# Mutating a nanobody against a DUF4440 protein

The target was a DUF4440 domain-containing protein from Acidobacteriota, possibly one domain of it. Its site combined helices, strands and loops, with aromatic, aliphatic and charged side chains.

Target sequence: MFAQATDSSSEAELRAAMAERMKANVEGDTEKIASSLADEYLQTDIYGYVQDKTAWLNEYFKPPAELIKAGKFRWETFDEKDVRIRAHGDSAVVIGTLDAKGTGARPDRARHTWVADPSASFSGTLRFTRVYIKRNGKWLLAALHNAVPLPPTAAAK

Starting binder, a 121-residue nanobody: QVQLQESGGGLVQAGGSLRLSCAASGRTDSIKAVGWFRQAPGKEREFVAAILWLNGAANYADSVKGRFTISRDNAKNTVYLQMNSLKPEDTAVYYCAADLGWGFVIEYDYWGQGTQVTVSS

Folding the sequences together gives this model.
């Protein structure tokens, strides 16, 4: 137990912020997702490439979110687990695992978007490290690093 | 479009070594990860090793750890699989596959034709 490393009231606030982000992800709620990110947000994807807030929202989040709103894509599972929080002042590091499964759509990698496909399903597990900053009483996600903790699966047919 | 061509397969005695190559052509600037897979007769295709294009991070199936090494030559758009201490159970057709990225998980949509590796006892 590292009591001096973690503020218990900050941990509760961060867990609440994470739950709100998780709900917004499942619903495809672009406005709520955008408001949860710091303006300087950066993320490193599972391939090692970096996206800023605008690039991630427009190129990665919105395409499947529009299919969610159209009733054509659904997150069957979107579970964050094994979550560990280290808060200090107005900053925090959060580490966890995301298990996710989606149905009804798939990435169209050649066109850099998503397409509806009622027979499609995919699932995956990734390890994340997130950095939160507190501004004006609100915890914002400032950085995220994703890694794949399991071997890659075979390609879909 | 991306095309992948494997080479370097052949017959080798147990304990020997072989180096497979996977040459990529076409839209190679879109490649984010390359994997090697293998399929023995009557068995399902299985993962062997993968490498991330950007930073060279590699991952291996438990059955090949310590014996196989995946690497990349940036200048040649080629991925290699160095196979040492080969065993008869390594006999299979070996395929390379590419993930062009863009998404939540690593998935391989582009595949080579395969190259036969035969390890005699």
């Amino acid at each position: 137990m590292f009591a001096q490393a973690t503020d218990s009231s900050s941990e509760a606030e961060l867990r609440a912020a994470m739950a709100e982000r998780m709900k917004a992800n499942v619903e495809g709620d672009t406005e709520k997702i955008a408001s949860s990110l710091a303006d300087e947000y950066l993320q490193t994807d599972i391939y090692g490439y970096v996206q800023d807030k605008t690039a991630w929202l427009n190129e990665y989040f919105k395409p499947p979110a529009e299919l969610i709103k159209a009733g054509k894509f659904r997150w069957e599972t979107f579970d964050e687990k094994d979550v560990r929080i280290r808060a200090h002042g107005d900053s925090a590091v959060v580490i966890g695992t995301l298990d996710a499964k989606g149905t009804g759509a798939r990435p169209d990698r050649a066109r850099h978007t998503w397409v509806a496909d009622p027979s499609a399903s995919f699932s995956g597990t990734l390890r994340f490290t997130r950095v939160y900053i507190k501004r004006n009483g609100k915890w914002l996600l400032a950085a995220l690093h994703n890694a794949v903790p399991l071997p890659p699966t075979a390609a879909a047919k | 479009q991306v095309q992948l061509q494997e080479s370097g397969g052949g017959l080798v005695q147990a304990g020997g070594s072989l180096r497979l190559s996977c040459a990529a052509s076409g839209r190679t600037d879109s490649i984010k990860a390359v994997g090697w897979f293998r399929q023995a007769p009557g068995k399902e295709r299985e993962f062997v090793a993968a490498i991330l294009w950007l930073n060279g991070a590699a991952n291996y199936a438990d059955s090949v750890k310590g014996r196989f090494t995946i690497s990349r030559d940036n200048a040649k758009n080629t991925v290699y699989l160095q196979m040492n201490s080969l065993k008869p159970e390594d006999t299979a057709v070996y395929y390379c596959a590419a993930d062009l990225g863009w998404g939540f998980v690593i998935e391989y949509d582009y595949w080579g034709q395969g190259t036969q590796v035969t390890v005699s006892s």

Numbering runs sequentially along each chain, without an antibody scheme. Nothing was measured: all structures and outcomes came from computational prediction.

## 1. Gly101 to Ala

Gly101, in the binder's CDR3 loop, grazed target Tyr47 and Arg109. Alanine was predicted to be detrimental to binding relative to the starting design. It made the same faint contacts, but binder Val105 lost its backbone hydrogen bond to Arg109, suggesting that the added methyl disturbed the loop.

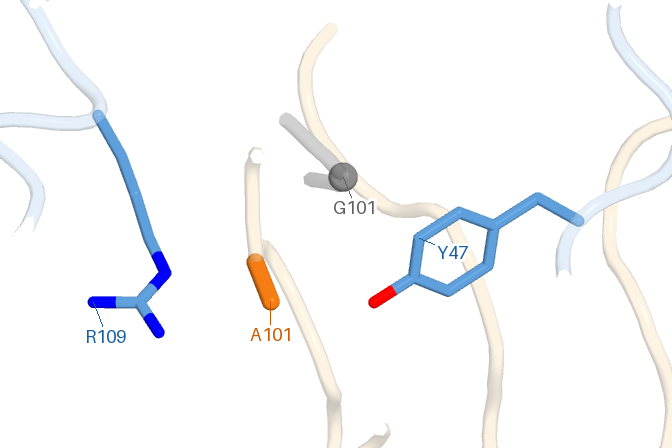
Gly101 to Ala beside target Tyr47 and Arg109, with the old side chain gray, the new one orange and target residues blue. Throughout, dashed lines are the polar contacts of just the one model drawn; a bond that most other predictions lack is treated as absent in the text.

## 2. Trp102 to Phe

Trp102 in CDR3 lay against target Glu59, Tyr60, Pro63 and His112 to Trp114. The Phe variant showed essentially unchanged predicted binding and was not kept. It lost Glu59 and Pro63 but held the rest, so a single ring apparently sufficed.

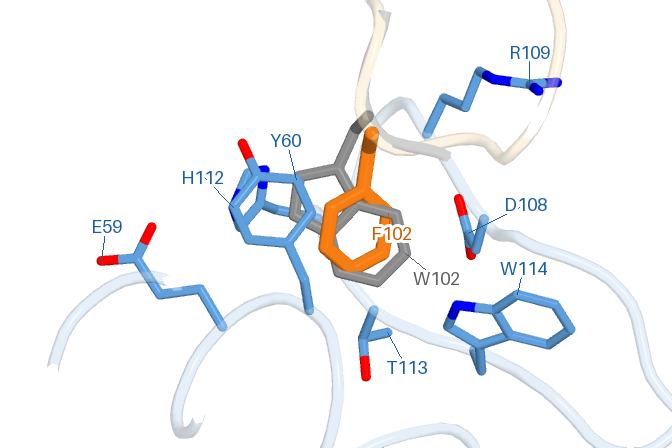
Trp102 to Phe, with target Glu59, Tyr60 and His112 to Trp114.

## 3. Lys32 to Val

Lys32 in CDR1 rested on target Tyr47 and Tyr49. With valine, the modelled complex seemed far more loosely bound. No reliable pose emerged; perhaps a short, branched side chain could not lie along the rings as lysine did.

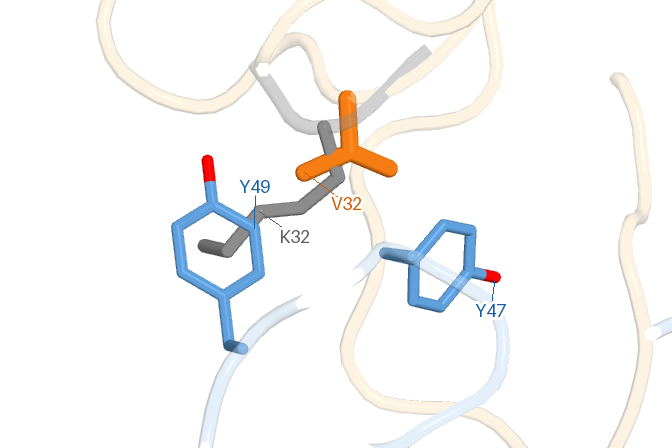
Lys32 to Val, with target Tyr47 and Tyr49.

## 4. Trp102 to Tyr

Binder Trp102, between the target's Tyr60 helix and Trp114 strand, became tyrosine. This mutation strengthened predicted binding and gave a new running best. Tyr102 kept most of the packing, added target Pro107, and hydrogen-bonded to the backbone of target Glu59 and His112. Since phenylalanine had been neutral, the hydroxyl probably made the difference.

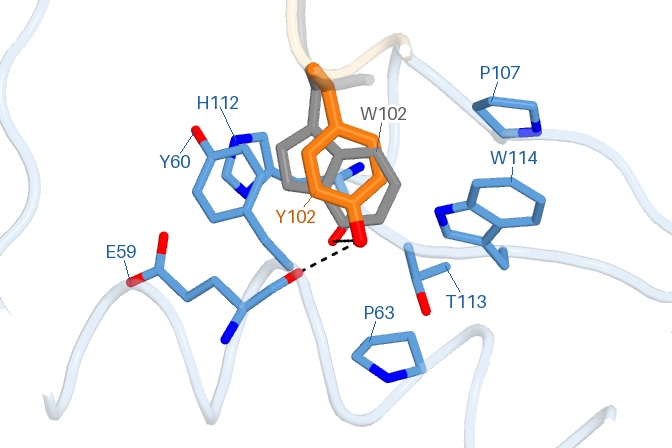
Trp102 to Tyr, with target Glu59, Tyr60, Pro107 and His112 to Trp114.

## 5. Val105 to Phe

Val105 in CDR3 touched target Gly124 and made backbone hydrogen bonds to target Tyr47 and Arg109. With phenylalanine, predicted binding was enhanced, and the mutation was carried forward. The ring covered target Ala100 and Phe122 to Leu126. Burying this strand surface probably outweighed the loss of both hydrogen bonds and of some packing by binder Phe104.

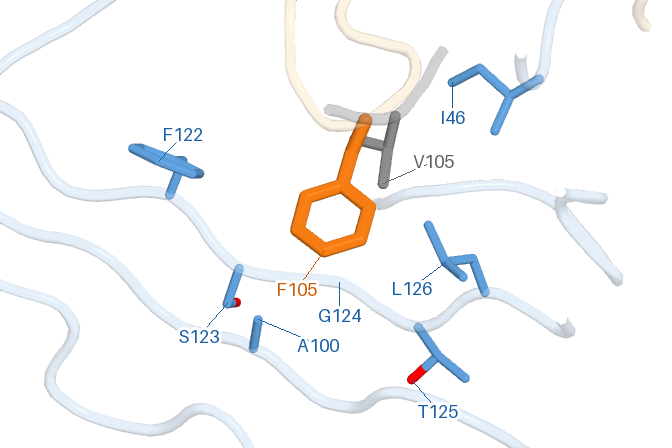
Val105 to Phe, with target Ala100 and Phe122 to Leu126.

## 6. Ala57 to Arg, Asn59 to Asp, Asp109 to Leu

In CDR2, Ala57 had no steady contact and Asn59 touched target Leu150; in CDR3, Asp109 formed a salt bridge with target Arg109. The triple mutant gained predicted affinity and became the running best.

Arg57 hydrogen-bonded to the backbone of target Val148 and met Leu150, while Asp59 reached Pro151. Leu109 replaced the salt bridge with packing, and binder Gly103 gained a backbone hydrogen bond to target Tyr47. A fuller grip on the Leu150 loop may have helped, but no single mutation could be credited.

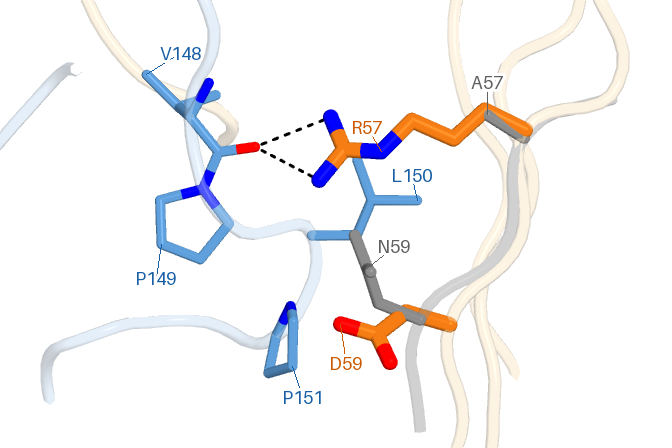
Asn59 to Asp and Ala57 to Arg, with target Val148 to Pro151.

## 7. Tyr108 to Asp

Tyr108 in CDR3 hydrogen-bonded to the backbone of target Leu150. Aspartate was predicted to be highly detrimental to binding. The model could not place the binder with confidence; a short acid presumably could neither reach that backbone nor suit the nonpolar loop.

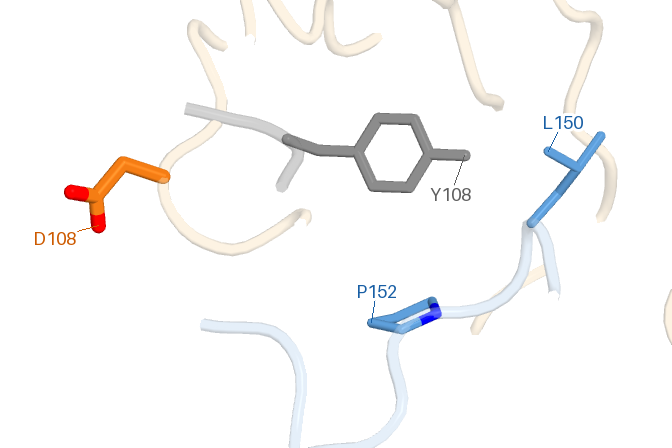
Tyr108 to Asp, laid onto the earlier design's pose, with target Leu150 and Pro152.

## 8. Tyr102 to Lys, Glu107 to Gln, Tyr108 to Trp

In CDR3, Tyr102 and Tyr108 bonded to target backbone, and Glu107 formed a salt bridge with target Arg109. This variant showed reduced predicted binding. Lys102 paired with target Glu59 but packed less widely, Gln107 met target Pro107 and Phe122, and Trp108 found no steady partner. Binder Glu107's salt bridge and Asp99's, also to Arg109, both disappeared, which the new ion pair apparently could not offset.

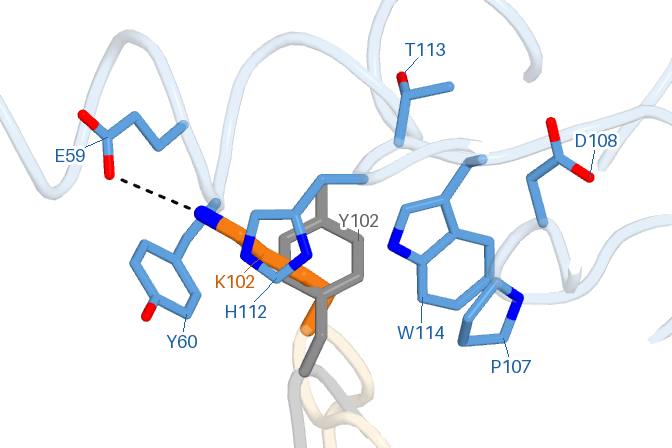
Tyr102 to Lys, with target Glu59, Tyr60, His112 and Trp114.

## 9. Lys32 to Ala, Phe105 to Met, Glu107 to Asn

Binder Lys32 lay on target Tyr47 and Tyr49, Phe105 covered the Gly124 strand, and Glu107 paired with target Arg109. With all three replaced, the modelled complex seemed much more loosely bound. Ala32 lost Tyr49, Asn107 only brushed Arg109, and Met105 packed on just Ser123 and Gly124, though its backbone bonded to Tyr47 and Arg109. Any of these losses could have contributed.

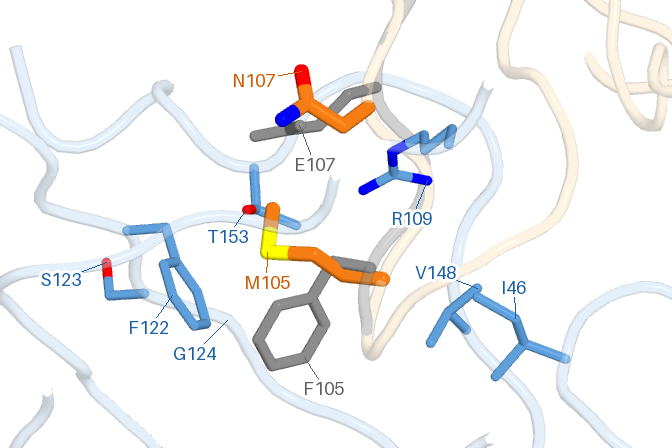
Phe105 to Met and Glu107 to Asn, with target Arg109 and Phe122 to Gly124.

## 10. Gly103 to Phe

Gly103 in CDR3 made a backbone hydrogen bond to target Tyr47. Phenylalanine greatly weakened predicted binding. Its ring reached target Pro107, Arg109 and Trp114, but the bond vanished and binder Tyr102 lost Arg109, Thr113 and Trp114. The ring seemingly competed with its neighbour for the same surface.

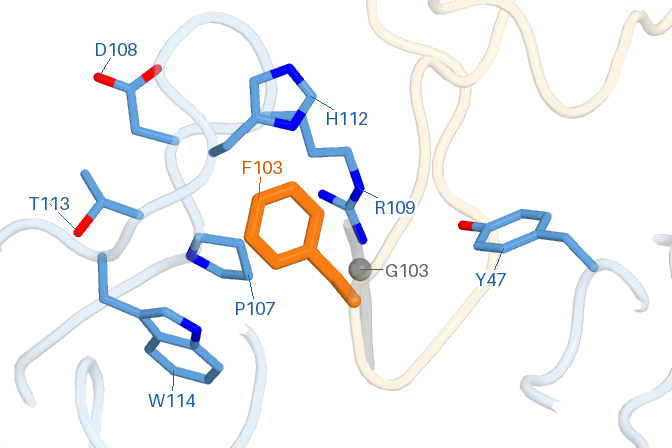
Gly103 to Phe, with target Tyr47, Pro107, Arg109 and Trp114.

## 11. Lys32 to Ile

Binder Lys32, still against target Tyr47 and Tyr49, became isoleucine. Predicted binding was sharply reduced, with no dependable pose. As with valine, a branched hydrocarbon seemed a poor substitute for lysine's reach or charge.

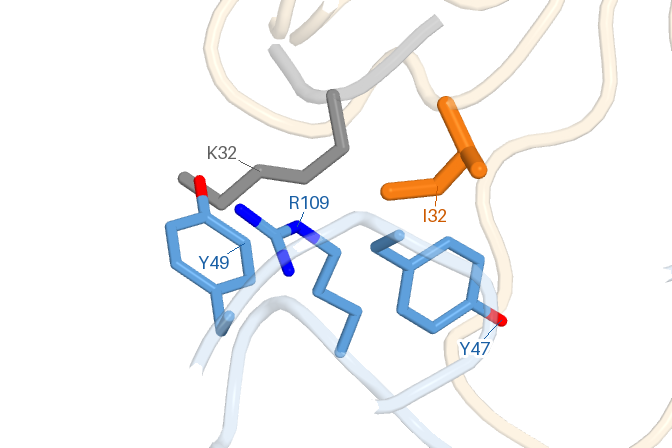
Lys32 to Ile, with target Tyr47, Tyr49 and Arg109.

## 12. Leu52 to Phe, Leu54 to Phe, Phe105 to Asn

In CDR2, Leu52 touched target Leu150, and Leu54 touched target Gly48 and Tyr49; binder Phe105 covered the Gly124 strand. The variant suffered a large loss in predicted affinity. Its pose was too uncertain to separate possible crowding in CDR2 from removal of the Phe105 ring.

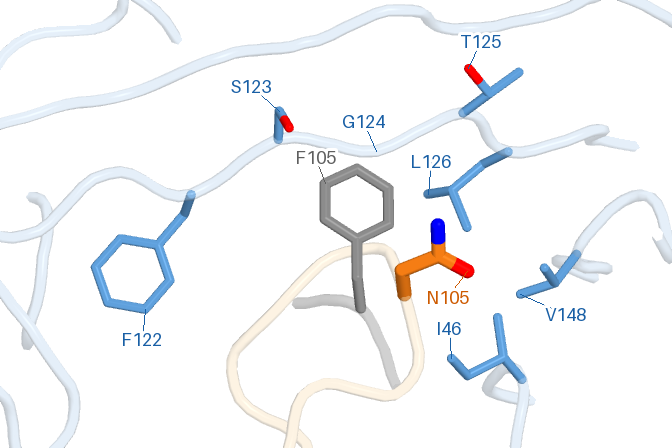
Phe105 to Asn, with target Phe122 to Leu126 and Val148.

## 13. Arg57 to Ala, Asp59 to Asn, Tyr102 to Phe

Binder Arg57 and Asp59 held the target's Leu150 loop, while Tyr102 bonded to target Glu59 and His112. Together, the mutations were predicted to be very detrimental. Ala57 only grazed Leu150, Asn59 lost Pro151, and Phe102 kept much of its packing. The backbone-directed hydrogen bonds from positions 57 and 102 were gone, as was binder Gly103's to target Tyr47, plausibly explaining the drop.

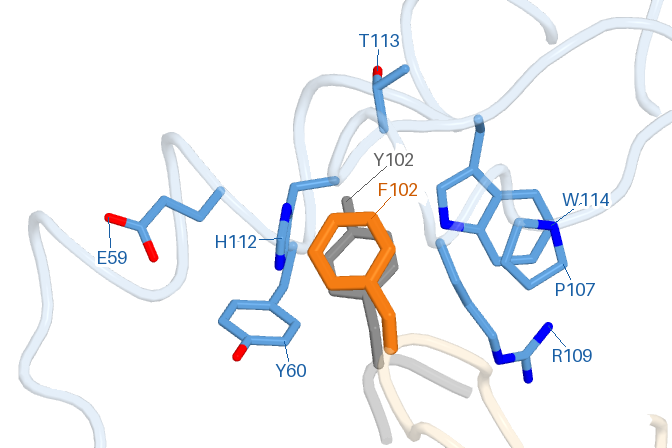
Tyr102 to Phe, with target Glu59, Tyr60 and His112 to Trp114.

## 14. Tyr102 to Thr

Binder Tyr102 spanned the target's Tyr60 helix and Trp114 strand. The Thr variant showed greatly reduced predicted binding. Threonine touched only target Arg109, and binder Asp99, Gly101 and Gly103 each lost a polar link. A hydroxyl seemed of little use without a ring to position it and brace the loop.

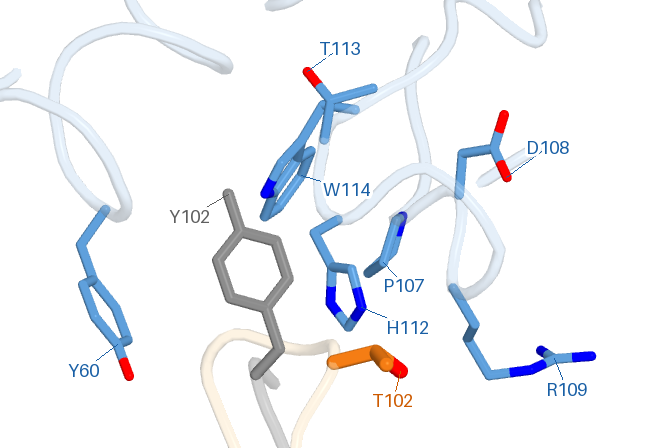
Tyr102 to Thr, with target Tyr60, Arg109 and His112 to Trp114.

## 15. Leu54 to Tyr, Ala58 to Gly, Gly101 to Lys

Binder Leu54 rested on target Gly48 and Tyr49, Ala58 skimmed Leu150, and Gly101's backbone bonded to Arg109. With these mutations, the complex was predicted to be far looser, and no trustworthy pose remained. Lys101 was one suspect, since even alanine had been unfavorable there, but its effect was not isolated.

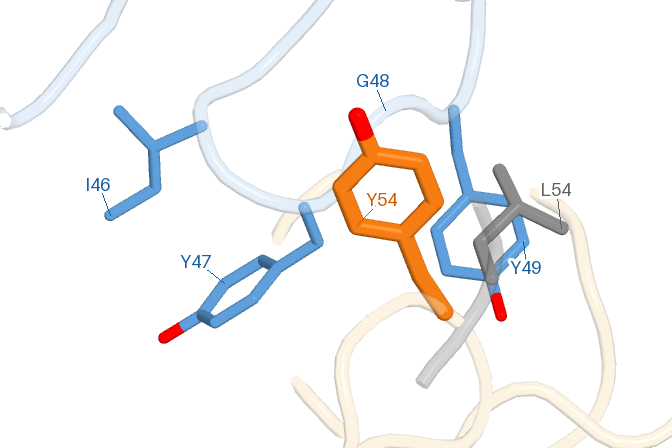
Leu54 to Tyr, with target Ile46 to Tyr49.

## 16. Asn55 to Gly

Asn55 in CDR2 made no lasting target contact. Glycine left predicted binding about as it was and was not adopted. It made no steady contact either, suggesting that this side chain mattered little.

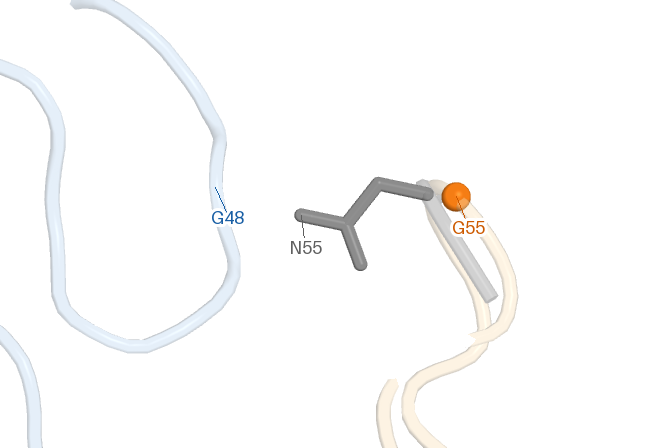
Asn55 to Gly, with target Gly48.

## 17. Asp99 to Trp

Asp99 in CDR3 packed against and hydrogen-bonded to target Tyr47, and formed a salt bridge with target Arg109. With tryptophan, predicted binding was severely reduced. No convincing pose was found, probably because a bulky, neutral ring could not replace a compact acid serving both partners.

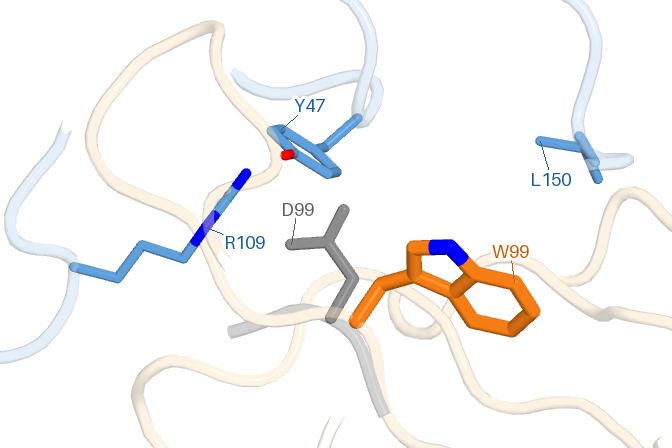
Asp99 to Trp, laid onto the earlier design's pose, with target Tyr47, Arg109 and Leu150.

## What the target favored

The best design came from step 6 and carried Arg57, Asp59, Tyr102, Phe105 and Leu109. Its modelled interface was confident, and it was predicted to bind far better than the start.

Final sequence: QVQLQESGGGLVQAGGSLRLSCAASGRTDSIKAVGWFRQAPGKEREFVAAILWLNGRADYADSVKGRFTISRDNAKNTVYLQMNSLKPEDTAVYYCAADLGYGFFIEYLYWGQGTQVTVSS

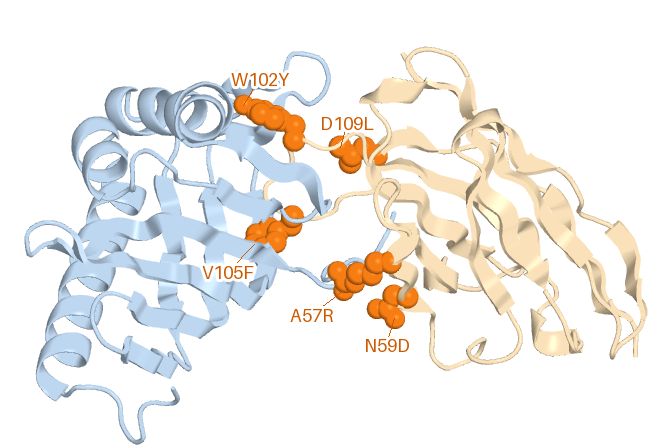
The whole final complex, with the target pale blue, the binder pale orange and side chains differing from the start as orange spheres.

The predictions favored two aromatic anchors on the binder: tyrosine at 102, packing and hydrogen-bonding between target Tyr60 and Trp114, and phenylalanine at 105, covering the Gly124 strand. They also favored Lys32 against the target's Tyr47 and Tyr49, Asp99 facing target Arg109, and Tyr108 reaching the Leu150 backbone. Binder Arg57, Asp59 and Leu109 were supported only as a group, and Glu107 was changed only alongside other residues.

The predictions argued against side chains on binder Gly101 and Gly103, short branched residues at 32, losing the ring at 102, an acid at 108 and a bulky ring at 99.